Engineer: This site on a DUF669 domain-containing protein mixes exposed aromatic rings, polar strands and a tail where acidic and hydrophobic residues sit side by side. A binder has to cover the greasy parts while finding partners for the polar ones.

The target sequence is: MSGFNLDFNNTFEGFQKIDDGVYEVVIESAAEDATQGGAEFTNFTMVIRNDLDQPFKNQKIWERVFKAKATGTYNMLMFNTIGKAAGLEPGKTYNTFDELLNDYRGKPVQVFVQNETSEYNGKTYENLNVKKWSPTKFPNVQHQFKQKDNNSGNPMNSAPQINDSDLPF

The starting minibinder, 84 residues long, is: MTPQEYLEQMGQYARQRGSARAELVIRLLDKAFDKAKSMPESELKEFAREMMPFIRKVEEYLDMPGEISEEGLYEYFIYLKRNQ

Computed backbone of the complex, before any changes:
């Protein structure tokens, strides 16, 4: 077949502030990190699925789960909550925490989110917070992840290194 | 989305990442915005142009679409200065 076809499911929508609401997402990653002050957390990065008719396709939603300061360990409540919503196998045993985190990757989840006021450095801001985790209504995932360019000239780092020298003043 | 709304979303993305690197990004953005507020308006077009490579790096780090233009950044700097 020669000629040209339009795909009206693949149109430019622009980058927008995500409205309060219910979205079908996929967990892109669950990875440990830390604040500058050394507070450790796991960050769940979720992407609004592009294989369903919903707004804000491909935009991201995050959930940080912090270790408890008193114990230096995670309270597993949120990991259980997200895992149940993601359909992780009940009773599965993981040999390491990283095995658990890898099991979230690629799993679809339904989230309810709200924009809420929070404080950062003495100022108030709006942040998008997950208020409820539920099993997806669309378990057959056809979401197309963006493939990041693995620069062969600098294979050690796929993300930019940002530091003070990046300011021109 | 307006330049103001876009740059506010940039801050939101950084705050929700919450890592030490994201915190540094917030501080560097704040330094840039504070400098814009202290400059004469006649210098802000050139400053916006000079800042674009940094803004593009932040957009890439935060996985944002890169939609803000040099003119949009200049408009934001003007907004910041006039709303002190």
């Amino acid at each position: 077949m020669s000629g040209f076809n339009l795909d009206f499911n693949n149109t430019f929508e622009g980058f927008q502030k995500i409205d309060d609401g219910v979205y079908e997402v996929v967990i892109e990653s669950a990875a440990e990190d830390a604040t500058q002050g050394g507070a450790e957390f796991t960050n769940f990065t979720m992407v609004i699925r592009n294989d369903l008719d919903q707004p804000f396709k491909n935009q991201k939603i995050w959930e940080r789960v912090f270790k408890a300061k008193a114990t230096g360990t995670y309270n597993m409540l949120m990991f259980n909550t997200i895992g149940k919503a993601a359909g992780l196998e009940p009773g599965k045993t993981y040999n390491t925490f990283d095995e658990l985190l890898n099991d979230y990757r690629g799993k679809p989840v339904q989230v309810f989110v709200q924009n809420e006021t929070s404080e950062y450095n003495g100022k108030t801001y709006e942040n998008l917070n997950v208020k409820k985790w539920s099993p997806t209504k669309f378990p057959n995932v056809q979401h197309q992840f963006k493939q990041k360019d693995n620069n062969s000239g600098n294979p050690m780092n796929s993300a930019p290194q940002i530091n003070d020298s990046d300011l021109p003043f | 989305m307006t330049p103001q709304e876009y740059l506010e979303q940039m801050g939101q993305y950084a705050r929700q990442r919450g890592s030490a690197r994201a915190e540094l990004v917030i501080r560097l953005l704040d330094k840039a915005f504070d400098k814009a507020k202290s400059m004469p308006e006649s210098e802000l077009k050139e400053f916006a142009r000079e800042m674009m490579p940094f803004i593009r790096k932040v957009e890439e780090y935060l996985d944002m679409p890169g939609e803000i233009s040099e003119e949009g950044l200049y408009e934001y700097f003007i907004y910041l200065k006039r709303n002190q």

Analyst: None of these binders has been made or assayed, so structures and binding effects alike are predictions. The binder's first helix lies against target Phe15, Trp62 and Asn127. Its second starts beside target Ala34 and Gln36, then joins the third in holding the target's tail, from Pro160 to Phe169. Each candidate is compared with the parent, the best design so far.

Engineer: What happens with arginine 21 to leucine, in the second helix?

Analyst: The modelled interaction gets stronger, and this candidate becomes the parent. Arginine hydrogen-bonds to target Gln161, whereas leucine only brushes neighbouring Pro160 and Ile162. Binder Tyr13 also gains contact with target Lys60. That hydrophobic stretch of tail may prefer a shorter, uncharged neighbour.

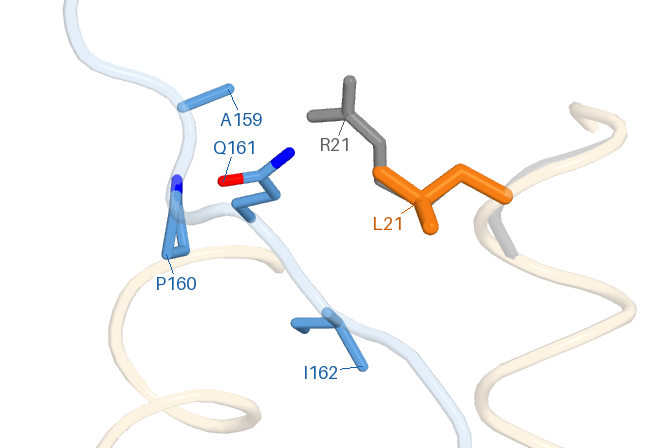
Arginine 21 to leucine beside target Pro160, Gln161 and Ile162, with the old side chain gray, the new one orange and target residues blue. Dashes in these pictures mark polar contacts in a single prediction; the text counts only contacts that most of the models share.

Engineer: And glutamate 23 to phenylalanine, in the same helix?

Analyst: Predicted binding weakens. Glutamate rests against target Gln36 and hydrogen-bonds to its backbone. The ring cannot make that bond and hardly reaches Gln36, which probably explains the decline, though the binder's first helix also loses some packing.

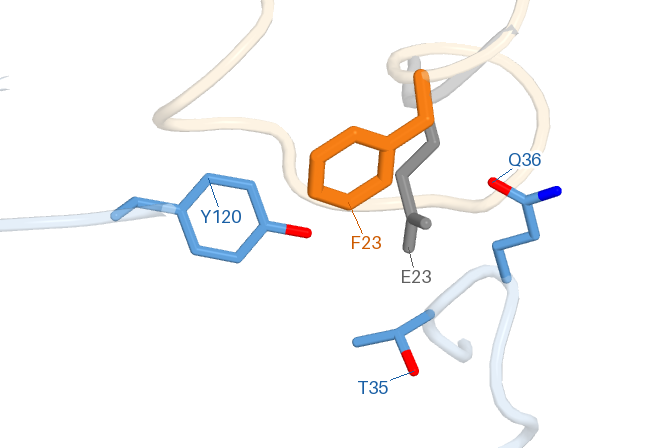
Glutamate 23 to phenylalanine, near target Thr35, Gln36 and Tyr120.

Engineer: How about methionine 51 to isoleucine, in the third helix?

Analyst: That gives a weaker modelled interaction. Methionine lies against target Pro168 and Phe169, which isoleucine merely grazes. The shorter, branched side chain seems to lack the reach, and new tail contacts from binder Lys31 and Ala32 do not compensate.

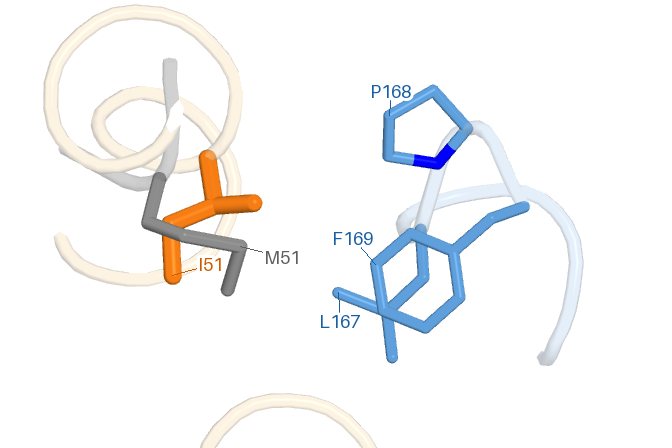
Methionine 51 to isoleucine, with target Leu167, Pro168 and Phe169.

Engineer: Next door, what does glutamate 50 to lysine do?

Analyst: Predicted binding stays about level, so the parent stands. Either side chain leans on target Pro168, a contact that presumably uses the carbon chain and cares little about the charge at its tip.

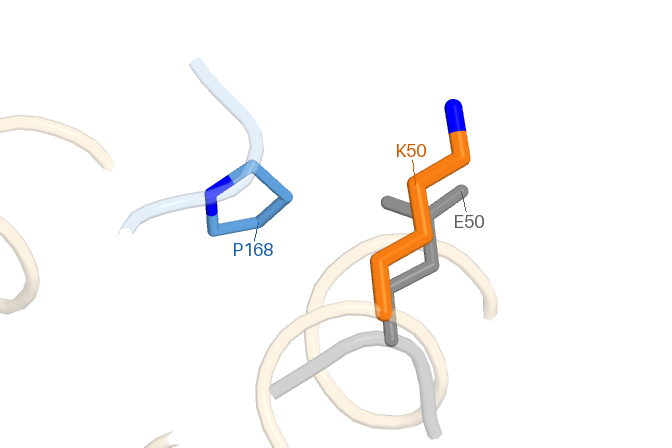
Glutamate 50 to lysine, beside target Pro168.

Engineer: What about glutamine 16 to lysine, in the binder's first helix?

Analyst: The modelled interaction hardly changes, and the swap is dropped. Lysine preserves the packing against target Trp62 and Asn127 and the hydrogen bonds to Asn43 and Leu128, and adds one to Asn129. Binder Tyr13, however, loses its packing against target Lys60. An extra hydrogen bond need not bring a net gain.

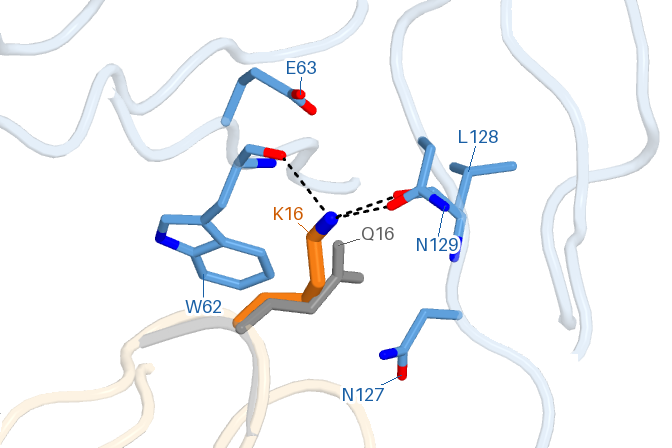
Glutamine 16 to lysine, among target Trp62, Asn127, Leu128 and Asn129.

Engineer: Suppose that helix takes both glutamine 9 to methionine and glutamine 16 to asparagine.

Analyst: Computed binding is much the same, leaving the parent in place. Binder Met9 keeps contact with target Phe15 but not Lys17. Binder Asn16 hydrogen-bonds to target Asn127 instead of the Leu128 backbone. Other packing around target Phe15 thins while binder Leu21 settles against target Ile162, so gains and losses may cancel.

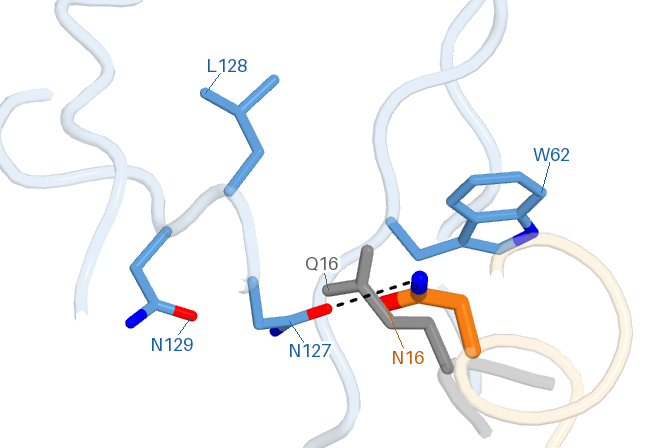
Glutamine 16 to asparagine, with target Trp62, Asn127 and Leu128.

Engineer: And tyrosine 13 to phenylalanine, also in the first helix?

Analyst: The modelled interaction gets far weaker. The ring still meets target Phe15 and Trp62, but both the packing against Lys60 and the hydrogen bond to its backbone disappear. Binder Gln16 also loses its backbone bond to target Asn43. Only a hydroxyl is removed, which suggests that it helps position the helix.

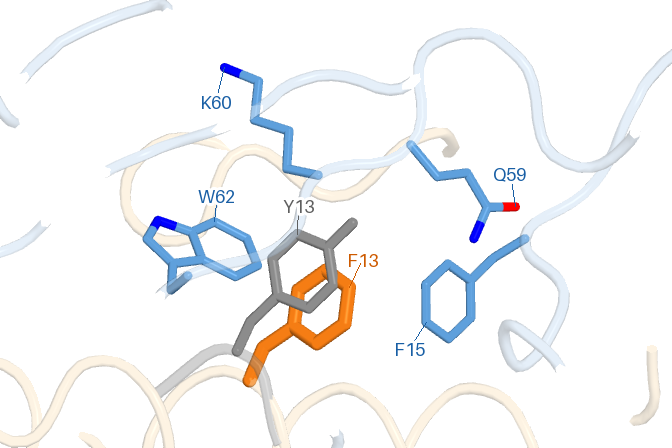
Tyrosine 13 to phenylalanine, among target Phe15, Lys60 and Trp62.

Engineer: What comes of pairing leucine 21 to phenylalanine with leucine 28 to phenylalanine, in the second helix?

Analyst: Predicted binding is much weaker, and the binder has no reliable placement. In the parent, Leu21 skims target Pro160 and Ile162, while Leu28 nestles against target Asn163, Asp164 and Leu167. Larger rings may crowd the tail, but neither swap can be blamed individually.

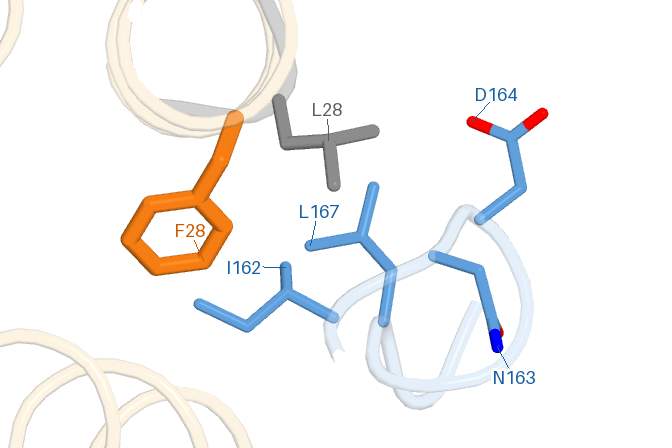
Leucine 28 to phenylalanine, overlaid on the parent's pose, near target Ile162, Asn163, Asp164 and Leu167.

Engineer: How does aspartate 63 to asparagine fare, in the loop after the third helix?

Analyst: It greatly weakens the modelled interaction. Aspartate forms salt bridges with target Lys60, Lys146 and Lys148, despite the like charge of nearby Glu28. Neutral asparagine only touches target Lys148 and hydrogen-bonds to Asp149. The two side chains are similar in shape, so the lost charge is the likely cause.

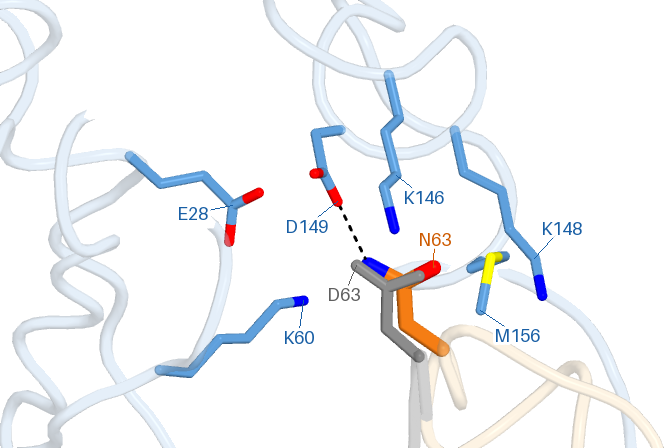
Aspartate 63 to asparagine, with target Glu28, Lys60, Lys146, Lys148 and Asp149.

Engineer: And glycine 18 to phenylalanine, in the loop between the first two helices?

Analyst: Computed binding becomes far weaker, with no dependable arrangement of the complex. Glycine sits just within reach of target Ala34, Thr35, Phe41 and Arg64. There may be no room for a ring, or the turn may need glycine's backbone freedom.

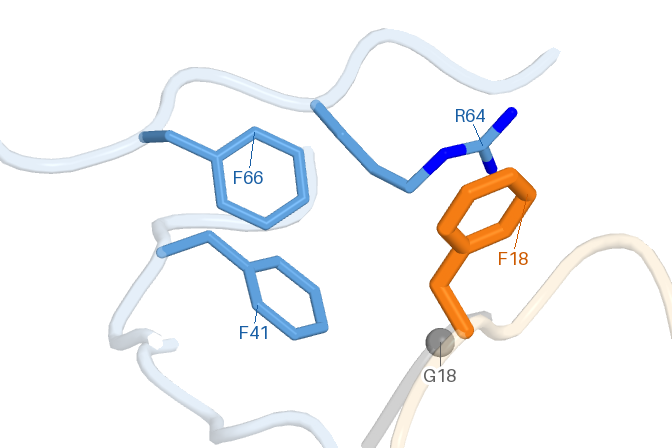
Glycine 18 to phenylalanine, near target Phe41, Arg64 and Phe66.

Engineer: What about glutamine 16 to asparagine together with leucine 24 to threonine, the latter in the second helix?

Analyst: The modelled interaction strengthens, and both swaps join Leu21 in the new parent. Binder Asn16 keeps target Trp62 and Asn43, and trades the Leu128 hydrogen bond for one to Asn127. Where binder Leu24 only grazes the tail, Thr24 hydrogen-bonds to target Gln36. Binder Arg27 releases Gln36 and, along with Lys31, forms a salt bridge to target Asp164. This rearranged polar network may explain the gain, although the threonine never appears as a lone swap and cannot take sole credit.

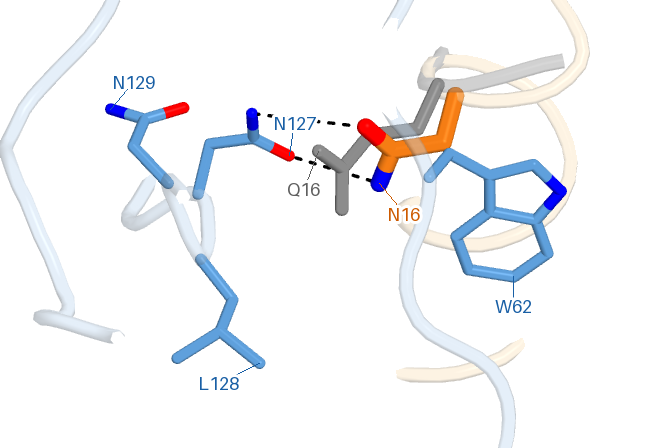
Glutamine 16 to asparagine, beside target Trp62, Asn127, Leu128 and Asn129.

Engineer: Back in the loop between those helices, what does serine 19 to glycine do?

Analyst: There is little change in predicted binding, so serine stays. Both residues lightly touch target Asp33, Ala34, Thr35 and Phe41, suggesting the side chain contributes little. Binder Asn16 loses its hydrogen bonds, perhaps offset by new packing such as binder Arg17 against target Trp62.

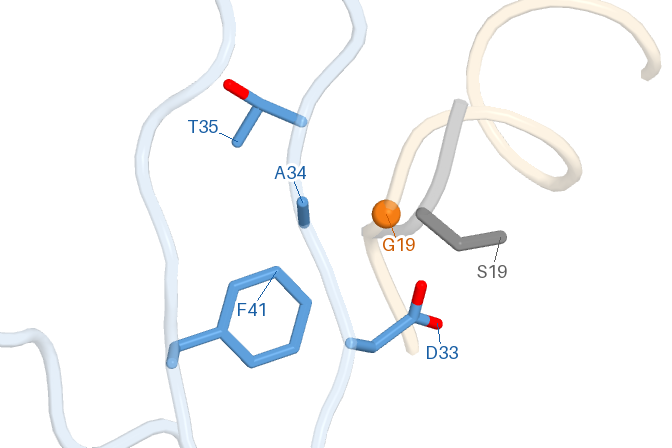
Serine 19 to glycine, near target Asp33, Ala34, Thr35 and Phe41.

Engineer: And glutamate 23 to serine, combined with phenylalanine 54 to tyrosine in the third helix?

Analyst: The pair makes the modelled interaction far weaker. Binder Ser23 still touches target Gln36 but loses the bond to its backbone, bonding to Tyr120 instead. Binder Tyr54 keeps the old ring's contacts with target Asp166 and Leu167. Both replacements of Glu23 lose the same bond, making it a suspect, but the tyrosine's hydroxyl could also carry a cost.

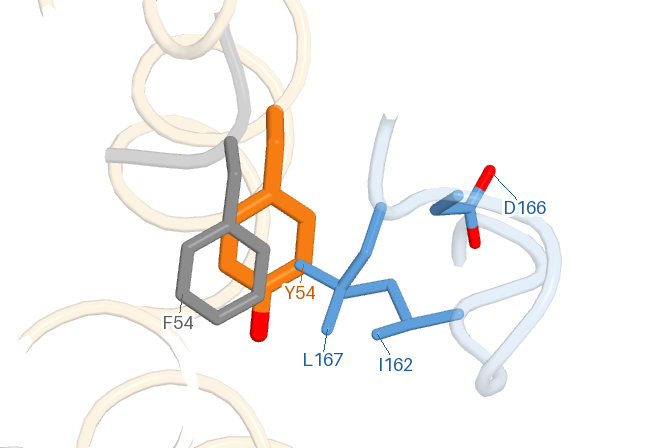
Phenylalanine 54 to tyrosine, with target Ile162, Asp166 and Leu167.

Engineer: What does glutamine 9 to methionine do alone on this parent?

Analyst: Computed binding is essentially unchanged, and glutamine is kept. Methionine again retains target Phe15 and loses Lys17, while binder Tyr13 and Met64 come away from Phe15. A greasier side chain seems to reshuffle the packing around that ring without improving it.

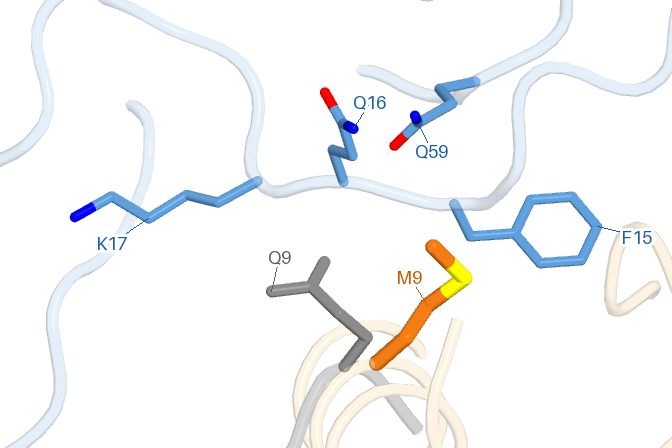
Glutamine 9 to methionine, near target Phe15, Gln16 and Lys17.

Engineer: How about leucine 21 to glutamine with proline 65 to aspartate, the latter in the loop after the third helix?

Analyst: The modelled interaction holds roughly steady, so neither swap is carried forward. Binder Gln21 keeps target Ile162 but lets go of Pro160. Binder Asp65 still touches target Phe15 and adds a salt bridge to Lys146, while binder Lys31 loses its bridge to target Asp164. The swaps could each be neutral, or could offset one another.

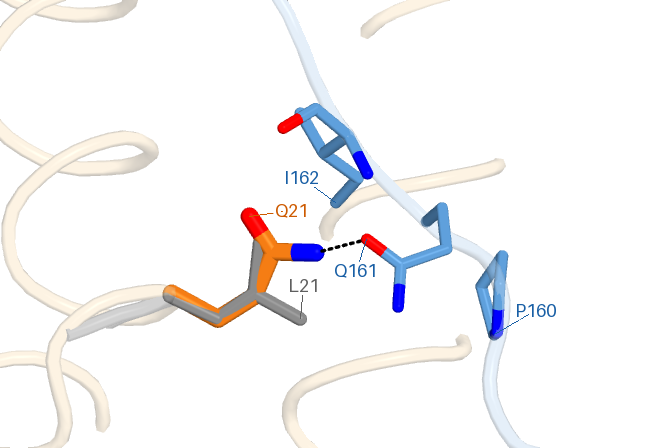
Leucine 21 to glutamine, beside target Pro160, Gln161 and Ile162.

Engineer: Which design comes out best overall?

Analyst: The one carrying arginine 21 to leucine, glutamine 16 to asparagine and leucine 24 to threonine. Its predicted binding is far stronger than the starting design's, and its interface is modelled with confidence.

Its sequence is: MTPQEYLEQMGQYARNRGSALAETVIRLLDKAFDKAKSMPESELKEFAREMMPFIRKVEEYLDMPGEISEEGLYEYFIYLKRNQ

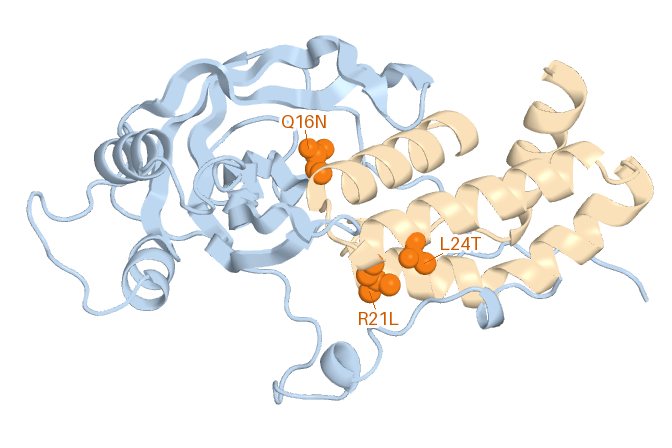
The whole final complex, with the target pale blue, the binder pale orange and side chains that differ from the start as orange spheres.

Engineer: So what does this target want from a binder?

Analyst: The predictions favor a tyrosine at binder position 13, offering a ring to target Phe15 and Trp62 and a hydroxyl near Lys60, and a negative charge at binder position 63, facing the target's lysines. They favor hydrogen-bonding partners for target Gln36, supplied by binder Glu23 and Thr24, with binder Asn16 reaching target Asn127.

Along the target's tail, they favor fitted hydrophobic side chains, as at binder Leu21, Leu28, Met51 and Phe54, with binder Arg27, Lys31 and Lys57 pairing with the tail's aspartates. Binder positions 9, 16, 19 and 50 tolerate the swaps seen here. The binder changes to avoid, as predicted, are removing the Tyr13 hydroxyl or the Asp63 charge, giving up the Glu23 hydrogen bond, shortening Met51 to isoleucine, and putting bulky rings at position 18 or at 21 and 28 together.